# Shaping a nanobody against killer suppression protein HigA

A leucine in a short loop between helices marks this site on killer suppression protein HigA, from the FCB group of bacteria. It forms a nonpolar patch with a nearby valine and alanine, beside a helix lined with charged side chains.

Target sequence: MKITYKNKKLEKSLTDDKELIKTYGELAKKIKQRVKELTEADSLLVISQLPALRLHPYKGNRIGEWSIDIKENWRIIFEIAQDPIPKQDGGGVNLLLITAIEVVSVEDPH

Starting nanobody (VHH), numbered sequentially along the chain: DVQLVESGGGLVQPGGSLRLSCAASESIAGISYMAWYRQGPGEQRELVAVITSEGETGYADSVKGRFTISRDNAKNMVYLLMSNLRPEDTAVYYCNRVRGGPWGQGTQVTVSS

Predicted structure:
Amino acid sequence: MKITYKNKKLEKSLTDDKELIKTYGELAKKIKQRVKELTEADSLLVISQLPALRLHPYKGNRIGEWSIDIKENWRIIFEIAQDPIPKQDGGGVNLLLITAIEVVSVEDPH
Amino acid sequence: DVQLVESGGGLVQPGGSLRLSCAASESIAGISYMAWYRQGPGEQRELVAVITSEGETGYADSVKGRFTISRDNAKNMVYLLMSNLRPEDTAVYYCNRVRGGPWGQGTQVTVSS
């Protein structure tokens, strides 16, 4: 997929090996794996097929944000970088047609 | 482009098993996703199973618990073990990497009593 980042600091922390290790320590290897998996996927459909990633949308005050798991409750948070957002019949997001995302944060919700 | 050759299809009875093979022309060790797709008569090609370079697997709901994808990076092979086959599994099965590339000829699986 096409991957963009909310800001340059976030981009560097996720794409530069030295900044990745400095920022995330032991998580760096798994985060690098997840970023590669997002980059190499053709759409969100393939991401949704991987139970380990637990792809899901947020609701309420975080509506429009999506999450995948890294490990130990750490998550990559992103938004769909397509407007209008492709829908399937019945109104749900058409994951096969989601080919561009913007990473907004890496978080431990606890 | 990686050339992919599917084999192992055939005619089986319902409840039967088959193992499909996919031979790659180049190393697959660095390819993040290898996948099996299928296309039934008059249908769109659908993703059936996916495996990451780290060995994580995913399946379409229609085949969960019946199909197993695997990869052997040393032999440049991808496999699909299909068990408890049903008539609705009848299709041409294709191996590919998720980010495209040329499709092979596929291998026909026919499940019929």

All structures and binding outcomes here came from a prediction model, and none was measured experimentally.

At the outset, the nanobody's Tyr33 in CDR1 lay across the target's Glu37, Glu40, Ala41, Val46 and Leu50. CDR2 reached from target Leu50 to Gln33 and Arg34, while CDR3 covered the stretch around target Ala41. In each round, a script made replacements in the best nanobody so far, the parent sequence.

## Round 1: Val50Ile and Thr52Asp

The Val50Ile and Thr52Asp variant was predicted to bind far less tightly than the parent sequence. Both original CDR2 residues had rested on the target's Leu50, and the variant had no reliable pose. Extra bulk or a carboxylate against that leucine could have been responsible.

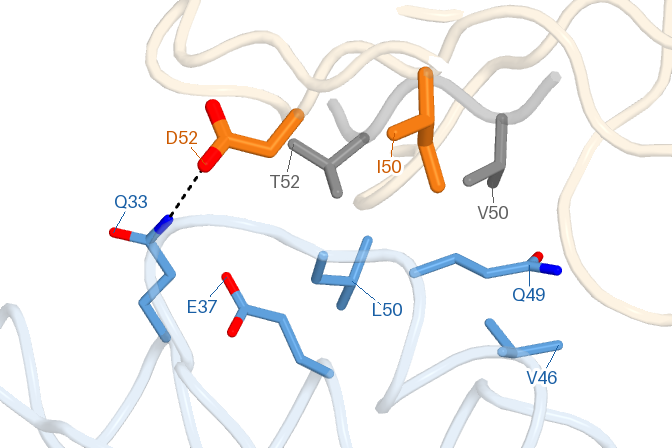
Val50Ile and Thr52Asp near target Val46 and Leu50, with old side chains gray, new ones orange and target residues blue. Dashes in these pictures mark polar contacts in a single prediction; only those that persist from model to model count as bonds in the text.

## Round 2: Val98Lys

The computed effect of Val98Lys on binding was severely detrimental. This CDR3 valine had sat against the target's Ala41, Asp42 and Val46, and with lysine no convincing complex formed. Despite the nearby acid, the spot probably suited a compact nonpolar group better than a long, charged one.

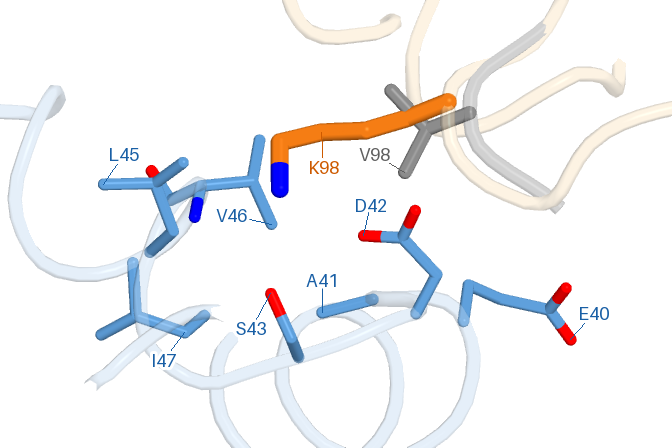
Val98Lys, overlaid on the parent pose, near target Ala41, Asp42 and Val46.

## Round 3: Thr52His and Arg99Lys

With Thr52His and Arg99Lys in place, the target was predicted to be engaged far worse. Thr52 had touched target Leu50, while Arg99 in CDR3 had hydrogen-bonded to the backbone of target Thr39 and leaned on Glu40. The variant's placement was uncertain, and neither replacement could be singled out.

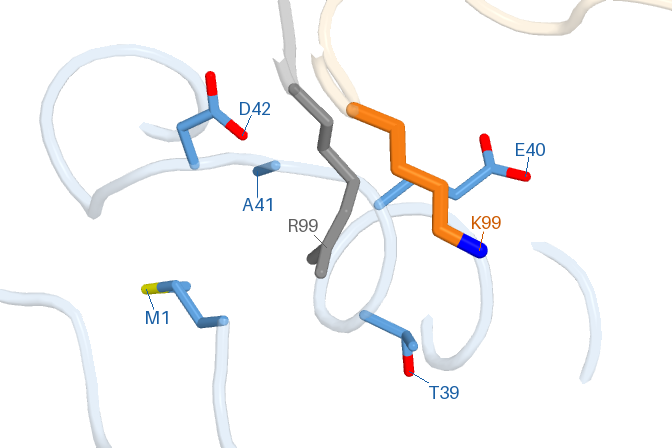
Arg99Lys beside target Thr39, Glu40 and Asp42.

## Round 4: Thr52Ile

For Thr52Ile, the model expected binding to fall. Isoleucine met the target's Leu50 as threonine had, but the nanobody's Glu56 lost its hydrogen bond to target Gln33. The larger side chain may have nudged CDR2, so the parent sequence was kept.

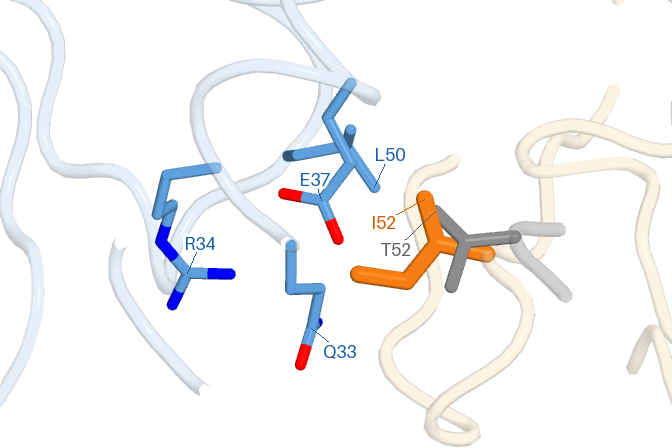
Thr52Ile among target Gln33, Arg34, Glu37 and Leu50.

## Round 5: Tyr33Phe and Gly58Ala

The Tyr33Phe and Gly58Ala variant showed much poorer predicted binding, without a dependable pose. Phenylalanine lacked the hydroxyl available for Tyr33's hydrogen bond to the target's Glu37 backbone. Alanine added a methyl where Gly58 in CDR2 had grazed target Gln49, Leu50 and Pro51. Their effects could not be separated.

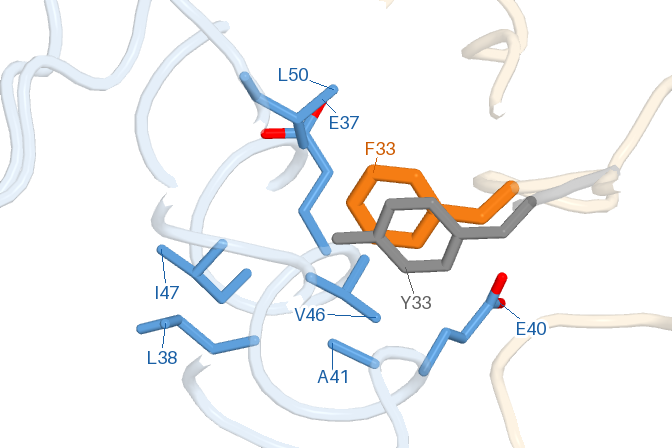
Tyr33Phe near target Glu37, Ala41, Val46 and Leu50.

## Round 6: Val98Trp and Arg99Lys

Together, Val98Trp and Arg99Lys were expected to weaken binding greatly. Their predecessors had covered the target from Thr39 to Asp42, along with Val46, and the model could not settle the variant on the site. Crowding by the indole was plausible, though the arginine had changed too.

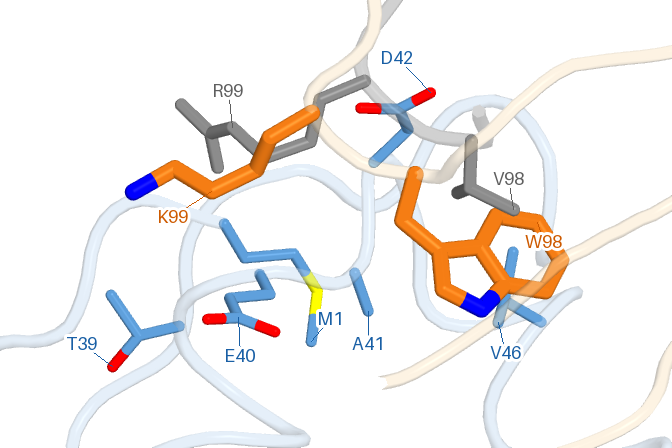
Val98Trp and Arg99Lys near target Thr39, Glu40, Asp42 and Val46.

## Round 7: Gly58Ser and Val98Tyr

The effect of Gly58Ser with Val98Tyr on modelled binding was strongly unfavorable. Both added volume, one beside the target's Gln49 to Pro51 and the other against Ala41 and Val46. No trustworthy pose remained to show whether either was accommodated.

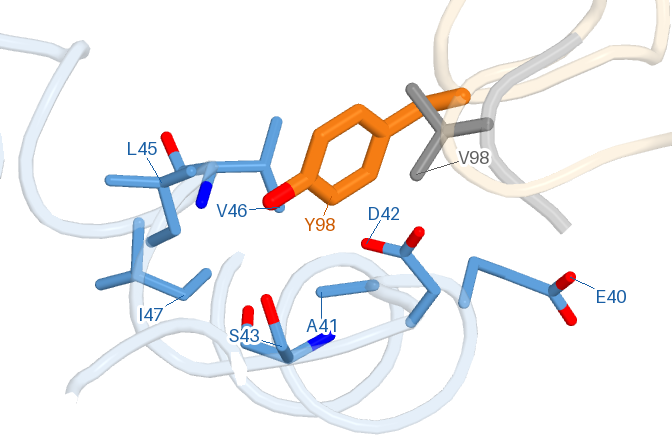
Val98Tyr, overlaid on the parent pose, near target Ala41, Asp42 and Val46.

## Round 8: Tyr33Thr and Arg99Gly

With Tyr33Thr and Arg99Gly, predicted engagement was far worse, and the pose was unresolved. Threonine was presumably too short to span the target from Glu37 to Leu50 as the ring had. Glycine simultaneously removed the side chain that had reached target Thr39 and Glu40, leaving the cause open.

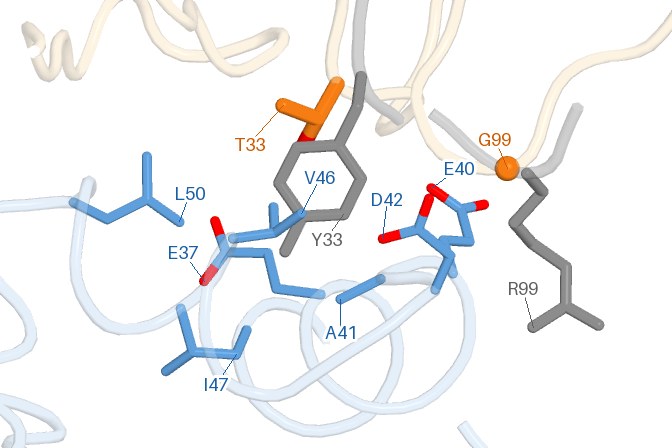
Tyr33Thr and Arg99Gly facing target Glu37, Glu40, Asp42 and Leu50.

## Round 9: Tyr33Phe and Val98Arg

For Tyr33Phe with Val98Arg, the model expected binding to drop steeply. It found no credible arrangement to replace the contacts both original residues had made with target Ala41 and Val46. Arginine recalled the lysine of round 2, making position 98 a suspect. The starting nanobody remained the parent sequence.

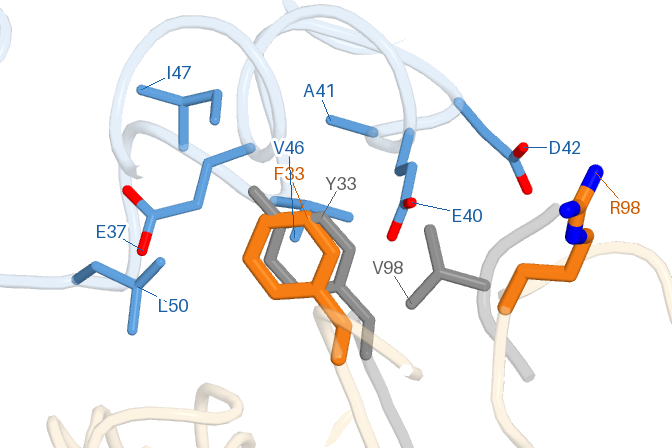
Tyr33Phe and Val98Arg around target Glu40, Ala41 and Val46.

## Round 10: Glu54Tyr

The Glu54Tyr variant showed better predicted binding and became the parent sequence. This CDR2 position lay against the target's Gln33 both before and after. A flat ring probably offered the glutamine a broader surface, and removing a negative charge near target Glu37 may also have helped.

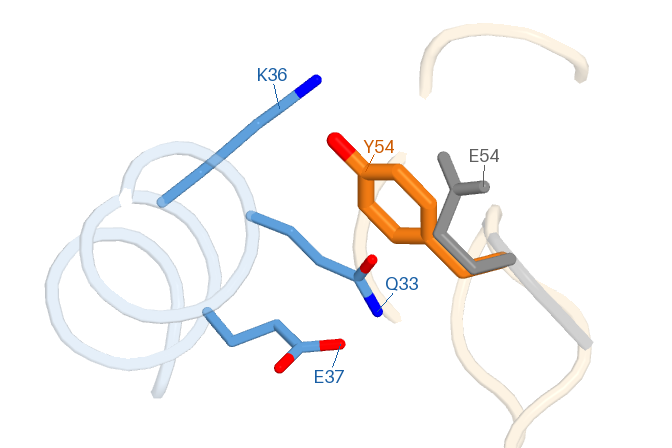
Glu54Tyr beside target Gln33, Lys36 and Glu37.

## Round 11: Val98Trp

Taken alone, Val98Trp was predicted to bind far less tightly than the new parent sequence. There the valine rested on target Val46, whereas tryptophan yielded no reliable complex. With lysine also unfavorable by itself, limited room was the simplest shared explanation.

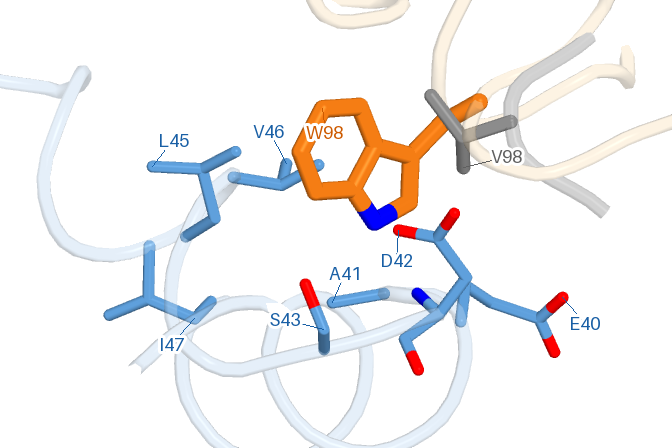
Val98Trp, overlaid on the parent pose, near target Ala41, Asp42 and Val46.

## Round 12: Gly58Leu and Tyr59Val

The computed effect of Gly58Leu and Tyr59Val was heavily detrimental, and the pose became uncertain. Gly58 had only skimmed the target's Gln49 to Pro51, and Tyr59 only Gln49. Such light contacts explained little, although leucine may have lacked room.

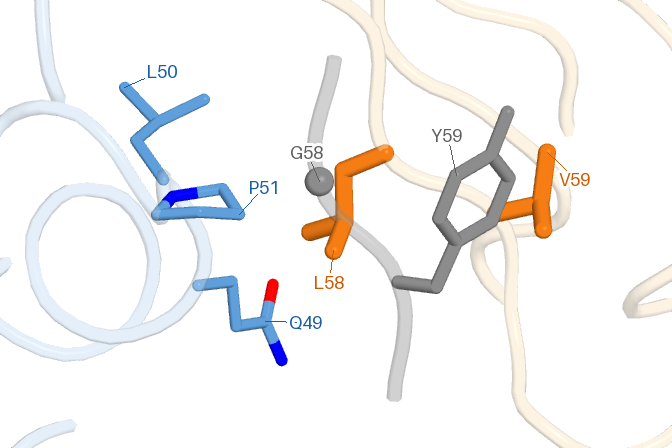
Gly58Leu and Tyr59Val opposite target Gln49, Leu50 and Pro51.

## Round 13: Gly58Asp

With Gly58Asp in place, the target was predicted to be engaged much more poorly. Aspartate put bulk and charge where glycine had brushed target Leu50 and Pro51, and no convincing pose emerged. Every side chain tried here had accompanied a large loss, suggesting a need for glycine's size or backbone freedom.

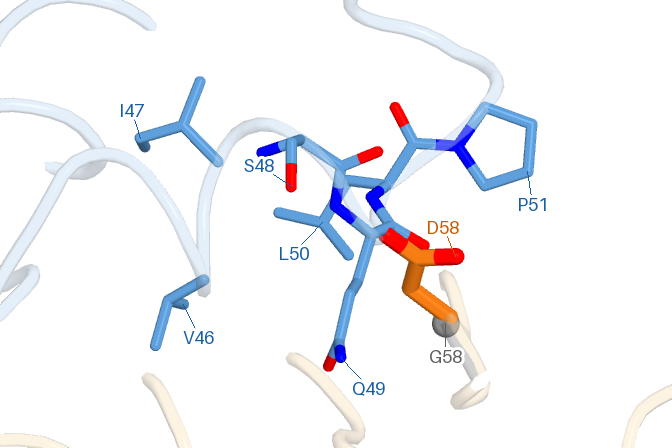
Gly58Asp, overlaid on the parent pose, near target Gln49, Leu50 and Pro51.

## Round 14: Ser32Glu and Gly58Ala

For Ser32Glu with Gly58Ala, the model expected a sharp fall in binding and could not place the nanobody securely. Ser32 in CDR1 had lain against the target's Glu40, where another glutamate would likely be repelled. The accompanying loss of Gly58 clouded that reading.

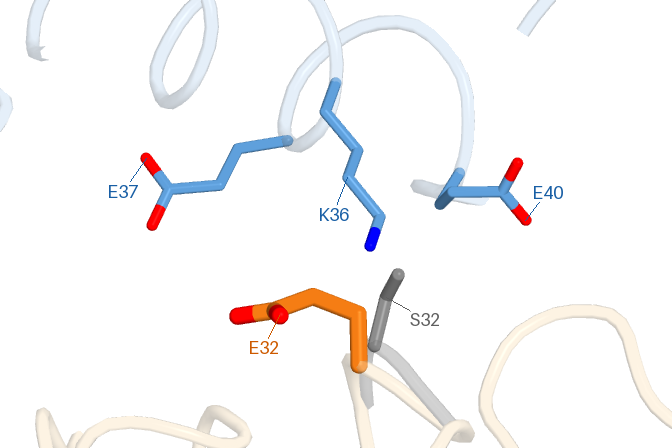
Ser32Glu, overlaid on the parent pose, near target Lys36, Glu37 and Glu40.

## Round 15: Tyr54Ser

The Tyr54Ser variant showed poorer predicted binding, so tyrosine stayed. Serine traded the ring's packing on target Gln33 for a hydrogen bond to it. The nanobody's Gly30 gained a backbone hydrogen bond to target Lys36 and its Glu56 reached Ala52, while framework Leu47 left target Gln49. The ring's surface was apparently worth more than the new polar contacts.

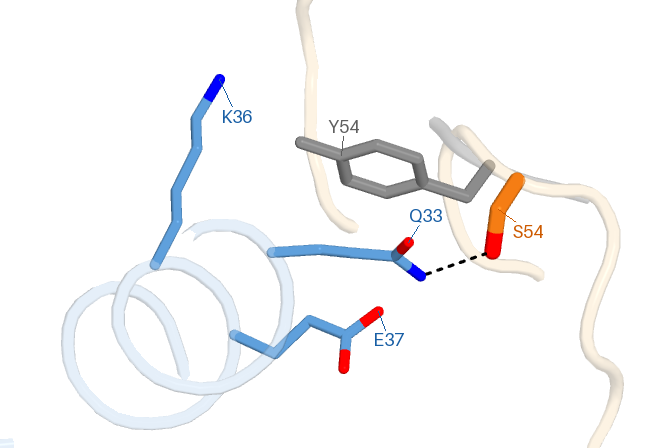
Tyr54Ser beside target Gln33, Lys36 and Glu37.

## Round 16: Tyr33Phe and Arg99Gly

Combined, Tyr33Phe and Arg99Gly were predicted to bind far more tightly, and the variant became the parent sequence. Phenylalanine gave up the hydrogen bond to target Glu37, kept the packing on Glu37, Glu40 and Ala41, and touched Leu50 instead of Val46. Glycine shed arginine's contacts with target Thr39, Glu40 and Ala41, merely grazing Asp42.

CDR1 seemed to settle closer to the helix. Its Gly30 gained a backbone hydrogen bond to target Lys36, and its Ser32 gained packing on Glu37 and a backbone hydrogen bond to Glu40. Each replacement had appeared in unfavorable pairs before Tyr54 was present, so the gain may have depended on the combination, the background or both.

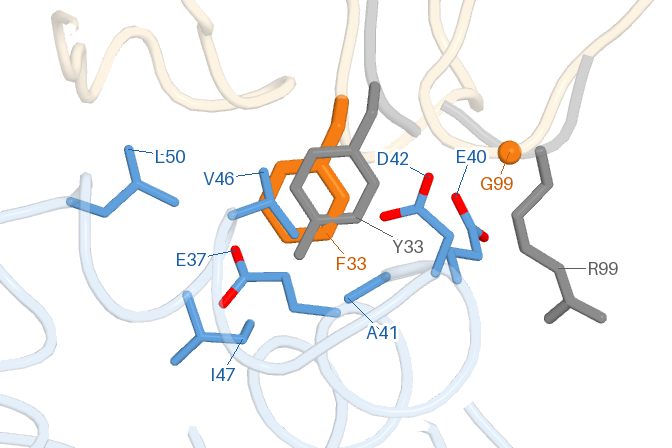
Tyr33Phe and Arg99Gly near target Glu37, Glu40, Asp42 and Leu50.

## Round 17: Ser32Asn and Gly99Asp

The effect of Ser32Asn and Gly99Asp on predicted binding was strongly detrimental. Asparagine kept the backbone hydrogen bond to target Glu40 but lost serine's other bond to it and its packing on Glu37 and Glu40. Aspartate brushed that same Glu40, possibly causing repulsion. The nanobody's Gly30 also released target Lys36, and its Leu47 and Val50 lost Val46, so the loosening was widespread.

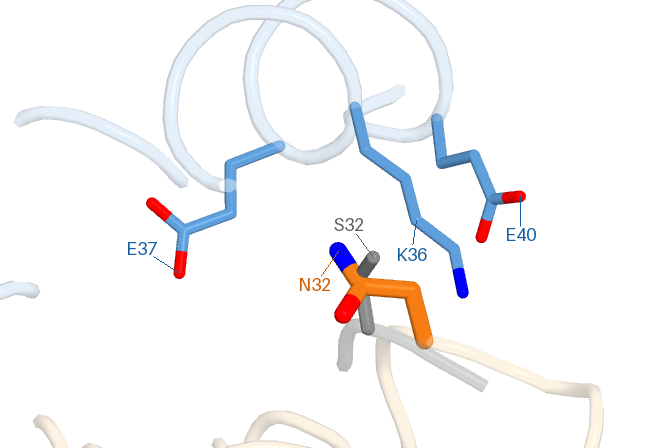
Ser32Asn beside target Lys36, Glu37 and Glu40.

## Round 18: Ile31Val and Phe33Leu

With Ile31Val and Phe33Leu, the target was predicted to be engaged about as well as before, and the parent sequence was retained. Position 31 still only skimmed target Glu40. Leucine held the packing on target Glu37, Glu40 and Ala41 and added a backbone hydrogen bond to Glu40, but missed Leu50.

The nanobody's Tyr54 reached target Lys29 and its Glu56 formed a salt bridge with Lys30. Meanwhile its Ser32 lost packing on target Glu40, and its Leu47 and Val50 left Val46. Gains and losses apparently balanced.

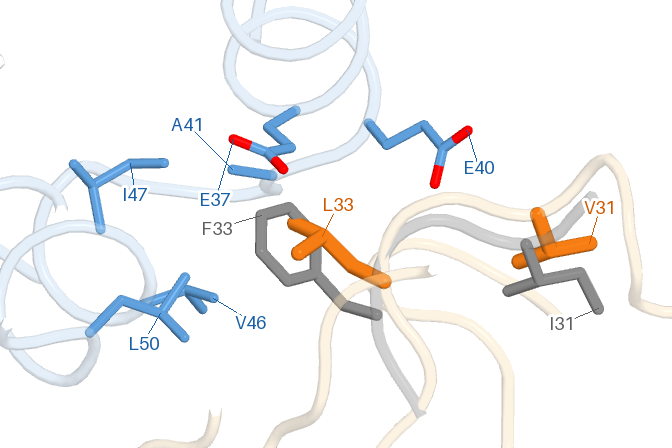
Ile31Val and Phe33Leu near target Glu37, Glu40, Ala41 and Leu50.

## What the predictions favored

The best design came from round 16 and carried Tyr33Phe, Glu54Tyr and Arg99Gly. It had a confidently modelled interface and far better predicted binding than the starting nanobody.

Final sequence: DVQLVESGGGLVQPGGSLRLSCAASESIAGISFMAWYRQGPGEQRELVAVITSYGETGYADSVKGRFTISRDNAKNMVYLLMSNLRPEDTAVYYCNRVGGGPWGQGTQVTVSS

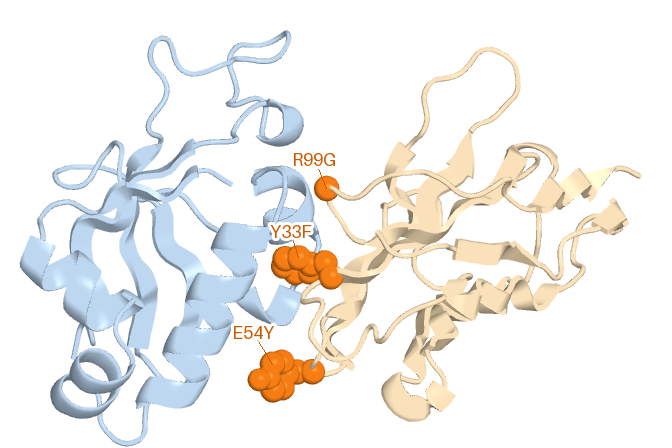
The final complex, with the target pale blue, the nanobody pale orange and side chains differing from the start as orange spheres.

Along the target's helix, the predictions favored a small polar Ser32 hydrogen-bonded to Glu40, which also formed a salt bridge with the nanobody's Arg97. Position 33 suited a substantial nonpolar side chain, phenylalanine or possibly leucine, over target Glu37 and Ala41, with glycine at 99 as its companion. An aromatic ring at 54 suited target Gln33, while the nanobody's Glu56 paired with Arg34 despite lying near Glu37.

Against the target's Val46 and Leu50 patch, the model favored the modest side chains already present: Leu47, Val50, Thr52 and Val98, with Gly58 at the edge. The clearest things to avoid were long or bulky residues at 98, isoleucine at 52 and aspartate at 58. Evidence from paired replacements also argued, less firmly, against other side chains at 58 and against acids at 32 or 99, close to the target's Glu40.